# Mutating a minibinder against BtuD

A methionine on a target helix, with two loop phenylalanines nearby, marked this site on BtuD, the cobalamin import ATP-binding protein from Methanosarcinales.

Target sequence: MLKIRNLKVCYGKREVLRGVNLDVEEGELLGIIGPNGSGKTTLIRAITGVIRPEDGRITSRGEDLSSWDRKTIARHIAVVPQSVSIDFEFTIEEIVLMGRTPHLNGRENPEDYEIVRNSMRETETMHLKDRLITELSGGEIQRVIIARALAQEPEILLLDEPTSHLDIRGQVEVLHLIKKLVKNRITALAVIHDLNLAAAYCDKIALLYNGQIMAHGRPESVLTRENIQEAFKITVTVEKNKTNNTPIILPEVIKN

Starting binder, 64 residues: MRDFGAFSRRIYEKKEKDVEKNYEEFVEFFEKNGIDDPDLDSPESVVDFLFDNPDVFFMILFSR

Modelled complex:
């Protein structure tokens, strides 16, 4: 589905991505983990074409994304950006309909509204249709932004820390939603901060460290004591969840 | 000129209002991220771009 080869991104002379190689399979939920400053948001922006890479290639189904205009990218790839502070008086329906604008040849038509309604049903936000975004909880806002992305009808969904700002219930609910979407029709990359949530929900994990992929594969092969020590500079115990064989990451308590 | 329906016109006009108020912010985002399109040379051209690229619009909003 998506292939990234020798991807290099610089801001001036500062290298942020230093030759990234990564494959994402169709219908896969790939978790991207790594310490702050490893290049995770830069990777998302490079895949969407927001950032022009210094070198390398990104292909989808064999086509180089650099040959696509941005409207074509917007029809194929949708992004759920990190963090929200929205001071606009938009209704939920208005926000989700913004996902249709890359598809319009002028006027919206009945099919656009049906796609919007389906996106709101998939994210369980239909009951919020007429509310203002400013009236919603963080978890509700997150589901709405996912609904807007779904309204683009993407093949690939990119999520930049979709569980940040949420309590544990909200985090679980959003990840469950994402996994359900992937199961049904979508390929997804999600930047996830919590290692245990990444282990529990992702089909594969890629560990980004110092602008490169340090490890990529099943959660148990990536989330090792050694890899976590090297990338995050912490000592952990890694146990096995007997129910599903995914790793459980237990940080060692640090005393003053 | 785009031939808008009522809904798409309202969305376009709300984006237009925000771009007019915050034009330098959008220009800085484009420059910082290598969006160096010579056709993005006016508030109107930026609004048109953001209308077709809602992801970019929200990336900028969420970075405020």
């Amino acid at each position: 589905m998506l292939k990234i080869r020798n991807l290099k991104v610089c801001y001036g002379k500062r290298e942020v991505l230093r030759g990234v190689n990564l494959d994402v399979e169709e219908g896969e939920l790939l978790g991207i983990i790594g310490p702050n400053g490893s290049g995770k948001t830069t990777l998302i922006r490079a895949i969407t074409g927001v950032i022009r890479p210094e070198d390398g290639r990104i292909t989808s189904r064999g086509e180089d994304l650099s040959s696509w205009d941005r409207k074509t990218i917007a029809r194929h790839i949708a992004v759920v950006p990190q963090s929200v502070s929205i001071d606009f008086e938009f209704t939920i329906e208005e926000i989700v309909l913004m996902g249709r604008t890359p598809h319009l040849n002028g006027r919206e038509n009945p099919e656009d509204y049906e796609i919007v309604r389906n996106s709101m049903r998939e994210t369980e936000t239909m009951h919020l249709k007429d509310r203002l975004i400013t009236e919603l909880s963080g978890g509700e806002i997150q589901r709405v932004i996912i609904a807007r992305a779904l309204a683009q009808e993407p093949e690939i969904l990119l999520l930049d820390e979709p569980t940040s700002h949420l309590d544990i219930r909200g985090q679980v609910e959003v990840l469950h939603l994402i996994k359900k979407l992937v199961k049904n029709r979508i390929t997804a990359l999600a930047v996830i901060h919590d290692l245990n949530l990444a282990a529990a929900y992702c089909d594969k994990i890629a560990l980004l460290y110092n602008g490169q992929i340090m490890a990529h594969g099943r959660p148990e092969s990536v989330l090792t004591r050694e890899n976590i020590q090297e990338a995050f500079k912490i000592t952990v115990t890694v146990e096995k969840n007997k129910t599903n064989n995914t790793p459980i990451i237990l940080p060692e308590v640090i005393k003053n | 000129m785009r031939d808008f329906g009522a809904f798409s016109r309202r969305i376009y006009e709300k984006k237009e209002k925000d771009v007019e108020k915050n034009y330098e912010e959008f220009v800085e985002f484009f420059e910082k991220n290598g969006i160096d399109d010579p056709d993005l040379d006016s508030p109107e051209s930026v609004v048109d771009f953001l209308f077709d690229n809602p992801d970019v619009f929200f990336m900028i909003l969420f970075s405020r």

All structures and binding changes were computed, not measured. Each step mutated the incumbent, the best design so far.

## 1. Positions 11, 32 and 55

I to V at position 11, K to Q at 32 and D to Y at 55 gave a likely far poorer binder than the start. D55 had hydrogen-bonded to the target's V79 backbone and paired with R148. Tyrosine lay against target T48, V50 and V79 but made neither polar link, a plausible cost.

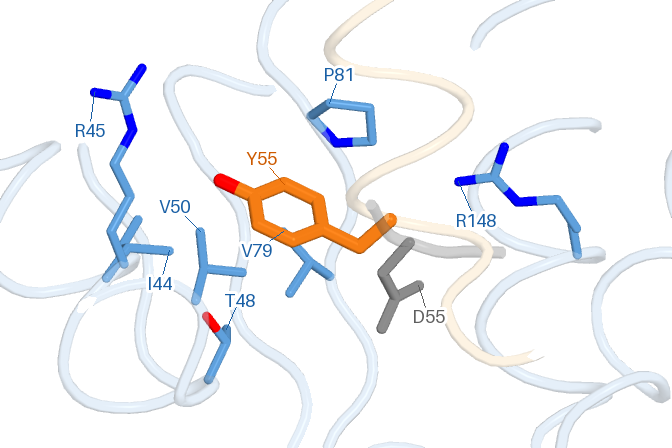
D to Y at position 55 near target V79 and R148, with the old side chain gray, the new orange and target residues blue. Only one of the repeated predictions is pictured each time, with dashes for its possible hydrogen bonds; the discussion ignores those that don't recur across predictions.

## 2. Positions 4, 51 and 58

Modeled next were F to R at position 4, F to I at 51 and F to N at 58, which appeared to impair binding. F58 had nestled against target I95, M98, I145 and R148. Asparagine hydrogen-bonded to target S85 instead, probably a poor trade for hydrophobic burial. Position 4 lost its bond to target R107.

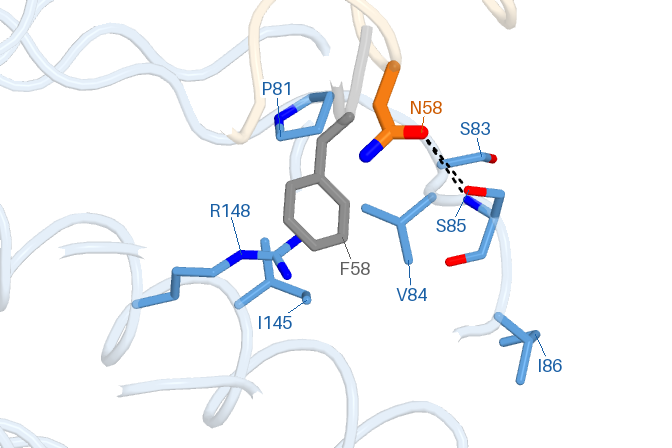
F to N at position 58, with target S85, I145 and R148.

## 3. Positions 14, 51 and 62

With K to M at position 14, F to E at 51 and F to M at 62, predicted recognition was poorer than the incumbent's. Neutral M14 lost the salt bridge to target E94, E51 only grazed target T101, and M62 gave up target P81 and I145. Any of these could have mattered.

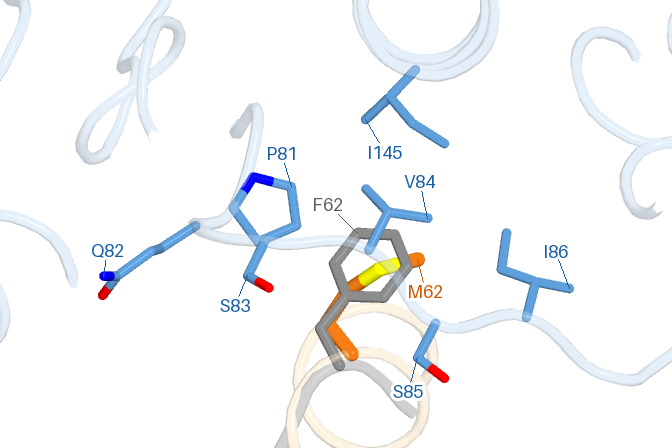
F to M at position 62, with target P81, I86 and I145.

## 4. Positions 7 and 15

Following F to A at position 7 and K to I at 15, the design was predicted to bind more strongly and became the incumbent. Alanine kept the backbone hydrogen bond to target E108 but shed the ring's packing against E93, L97, E108 and Y113. I15, like lysine, touched target M98, perhaps suiting that nonpolar neighbor better. The contacts alone did not explain the gain.

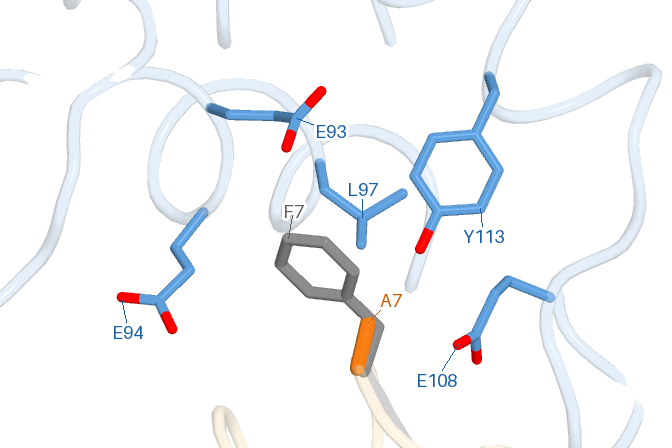
F to A at position 7, with target L97, E108 and Y113.

## 5. Positions 5, 49 and 57

G to E at position 5, F to D at 49 and F to W at 57 made a likely much poorer binder. D49 gained a salt bridge to target R70, but W57 lost target F90. The binder's D3 and A7 also lost their bonds to target R107 and E108, suggesting that replacing flexible glycine disturbed the N-terminal loop.

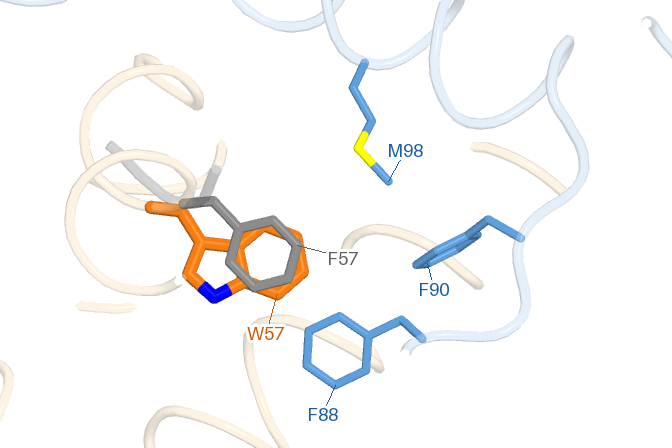
F to W at position 57, with target F88, F90 and M98.

## 6. Positions 8, 55 and 61

In the model, S to T at position 8, D to N at 55 and L to A at 61 appeared to enhance binding, and all were carried forward. N55 gave up the salt bridge to target R148 but hydrogen-bonded to Q152 and the I77 and V79 backbones. Its amide can donate hydrogen bonds, which may suit this strand. T8 added packing against target G106 and E108, while A61 withdrew from target I86 and F88.

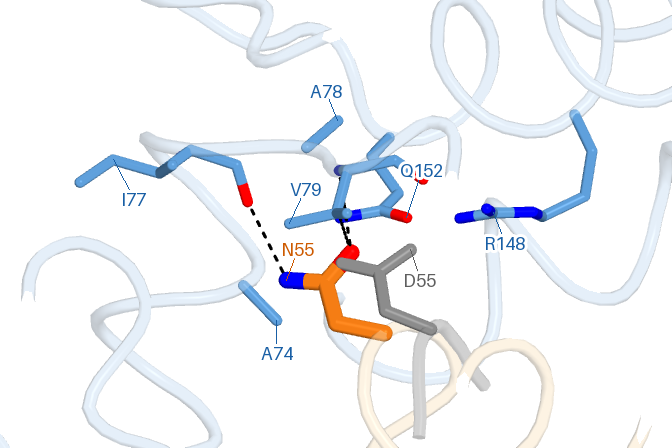
D to N at position 55, with target I77, V79 and Q152.

## 7. Positions 8, 58 and 62

In the variant with T to S at position 8 and F to A at both 58 and 62, computed recognition was poorer. The rings had together covered target I86, I95, M98 and I145, whereas both alanines reached only P81, presumably leaving that surface underfilled. S8 kept just a hydrogen bond to target E108.

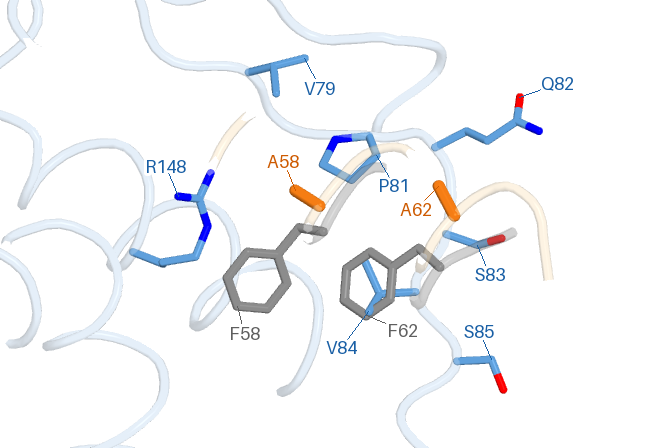
F to A at positions 58 and 62, with target P81, V84 and R148.

## 8. Positions 7, 51 and 53

After A to K at position 7, F to H at 51 and N to E at 53, predicted binding was far weaker. K7 traded a backbone bond to target E108 for a salt bridge with E93, and binder T8 lost its bond to target G106. The other two mutated positions kept their contacts, so a shifted N-terminus was one possible cause.

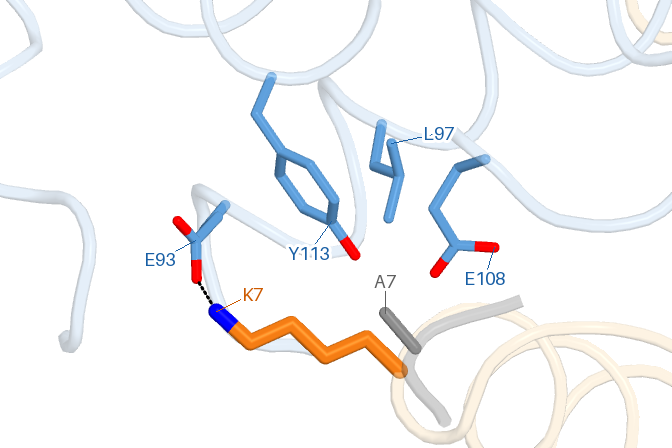
A to K at position 7, with target E93, E108 and Y113.

## 9. Positions 52 and 57

D to Y at position 52 and F to I at 57 yielded a likely poorer binder than the incumbent. Tyrosine still touched target K71 and added T101, but lacked the charge for a salt bridge. I57 stayed against target M98, while binder F4 lost its bond to target R107.

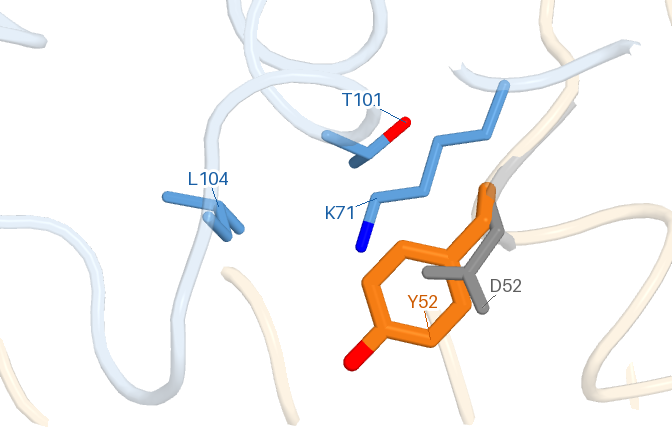
D to Y at position 52, with target K71 and T101.

## 10. Positions 32, 52 and 55

Modeled together, K to A at position 32, D to E at 52 and N to F at 55 appeared to impair binding. Like tyrosine earlier, F55 rested on target T48, V50 and V79 without hydrogen bonds, again suggesting a polar requirement. E52 lost the pairing with target K71 despite keeping its charge, and A32 scarcely reached target Y11.

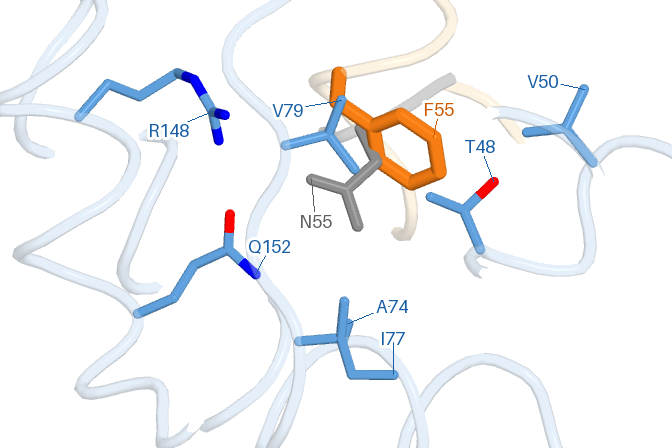
N to F at position 55, with target T48, V79 and Q152.

## 11. Positions 46, 57 and 62

With V to I at position 46, F to Y at 57 and F to L at 62, predicted recognition improved, giving a new incumbent. L62 kept target P81, I86 and I145, exchanged S83 for F88, and formed a backbone hydrogen bond with V84. Branched leucine may have fitted this loop more closely. Y57 added target F90, while I46 made no lasting target contact.

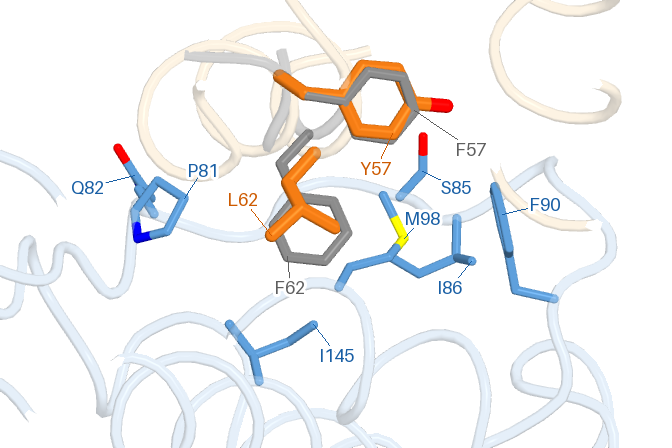
F to L at position 62 and F to Y at 57, with target I86, F90, M98 and I145.

## 12. Positions 14, 29 and 53

Following K to E at position 14, F to K at 29 and N to Q at 53, the design was expected to bind more weakly. The charge reversal removed links to target E94 and the E89 backbone. K29 abandoned target R45 and V50, and Q53 exchanged a hydrogen bond to target K71 for contact with R70.

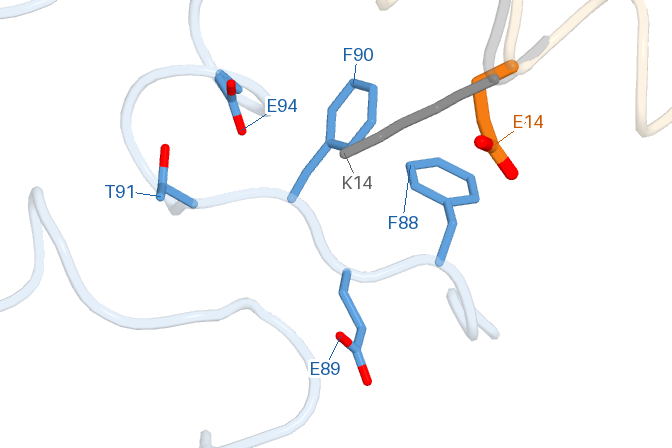
K to E at position 14, with target E89, F90 and E94.

## 13. Positions 4 and 29

F to L at position 4 and F to W at 29 left the binder likely on par with the incumbent, which was retained. L4 preserved the contact with target G106 and the backbone bond to R107, so a ring seemed unnecessary there. W29 kept target V50 but lost R45. Binder D52 also lost its salt bridge to target K71, without evident net cost.

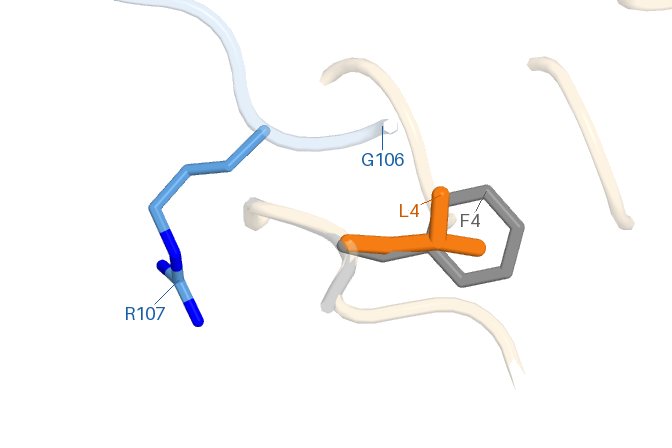
F to L at position 4, with target G106 and R107.

## 14. Positions 2 and 33

Modeled here were R to L at position 2 and N to Q at 33, which appeared to impair binding. L2 removed a like charge near target K71 but also lost G106. The longer Q33 touched target V50 and I51 and no longer hydrogen-bonded to Y11. Binder F4 and T8 lost bonds to the target's G106–E108 loop, which may have contributed.

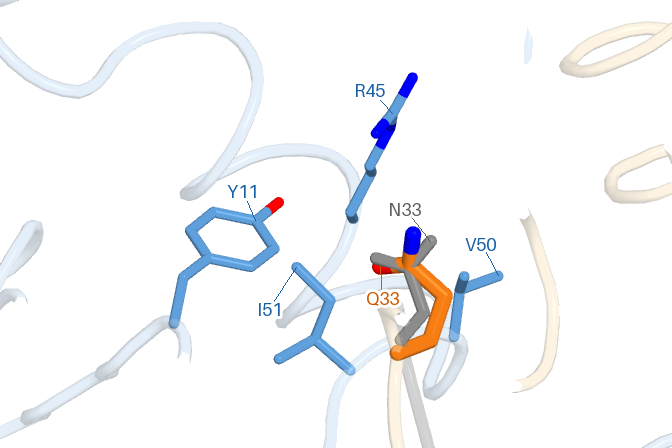
N to Q at position 33, with target Y11, V50 and I51.

## 15. Positions 5 and 51

In the variant with G to K at position 5 and F to Q at 51, predicted recognition was far poorer. Q51 kept the backbone bond to target T101 but lost the packing. As in step 5, binder D3 released target R107, hinting that glycine at position 5 served better than a long side chain of either charge.

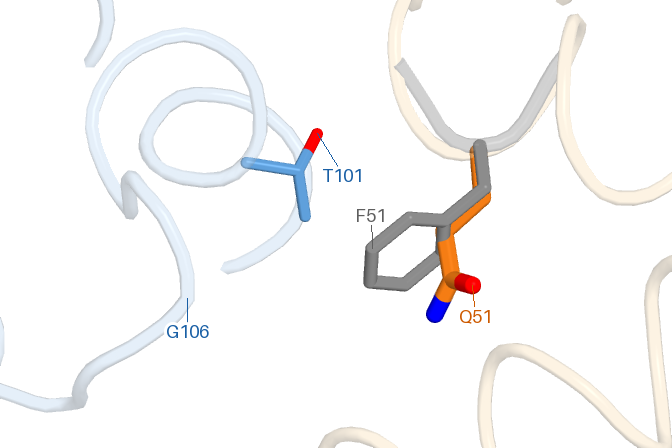
F to Q at position 51, with target T101 and G106.

## What the target wanted

The best design combined the mutations of steps 4, 6 and 11 and was predicted to bind far better than the start, with a confidently modeled interface.

Final sequence: MRDFGAATRRIYEKIEKDVEKNYEEFVEFFEKNGIDDPDLDSPESIVDFLFDNPNVYFMIALSR

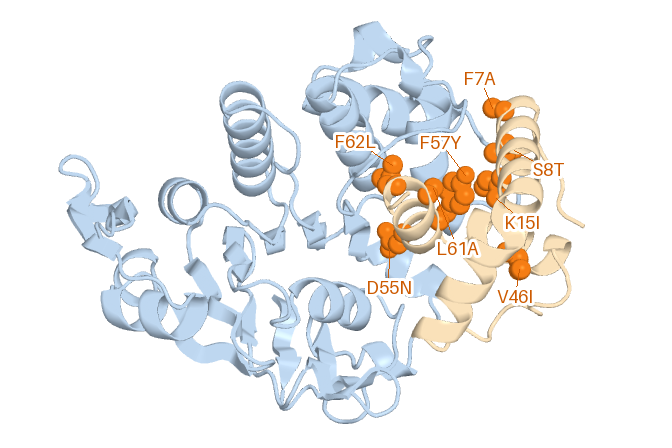
The final complex, with the target pale blue, the binder pale orange and side chains differing from the start as orange spheres.

No mutation was tested alone, so individual preferences remained inferences. In the binder's third helix, the predictions favored aromatics at 57 and 58 and leucine at 62, covering target I86, F88, F90, M98 and I145. Beside them they favored asparagine at 55, hydrogen-bonded to the target's I77–V79 strand.

Toward the binder's N-terminus, they favored D3, flexible G5, small A7 and T8 along the target's G106–E108 loop. Isoleucines at 11 and 15 met target M98, and a positive charge at 14 paired with target E94.

The predictions disfavored designs with aromatics at binder position 55, small or polar residues at 58, alanine or methionine at 62, or replacements for G5, K14, F51 or D52. New salt bridges did not rescue designs that loosened their hold on the target's G106–E108 loop.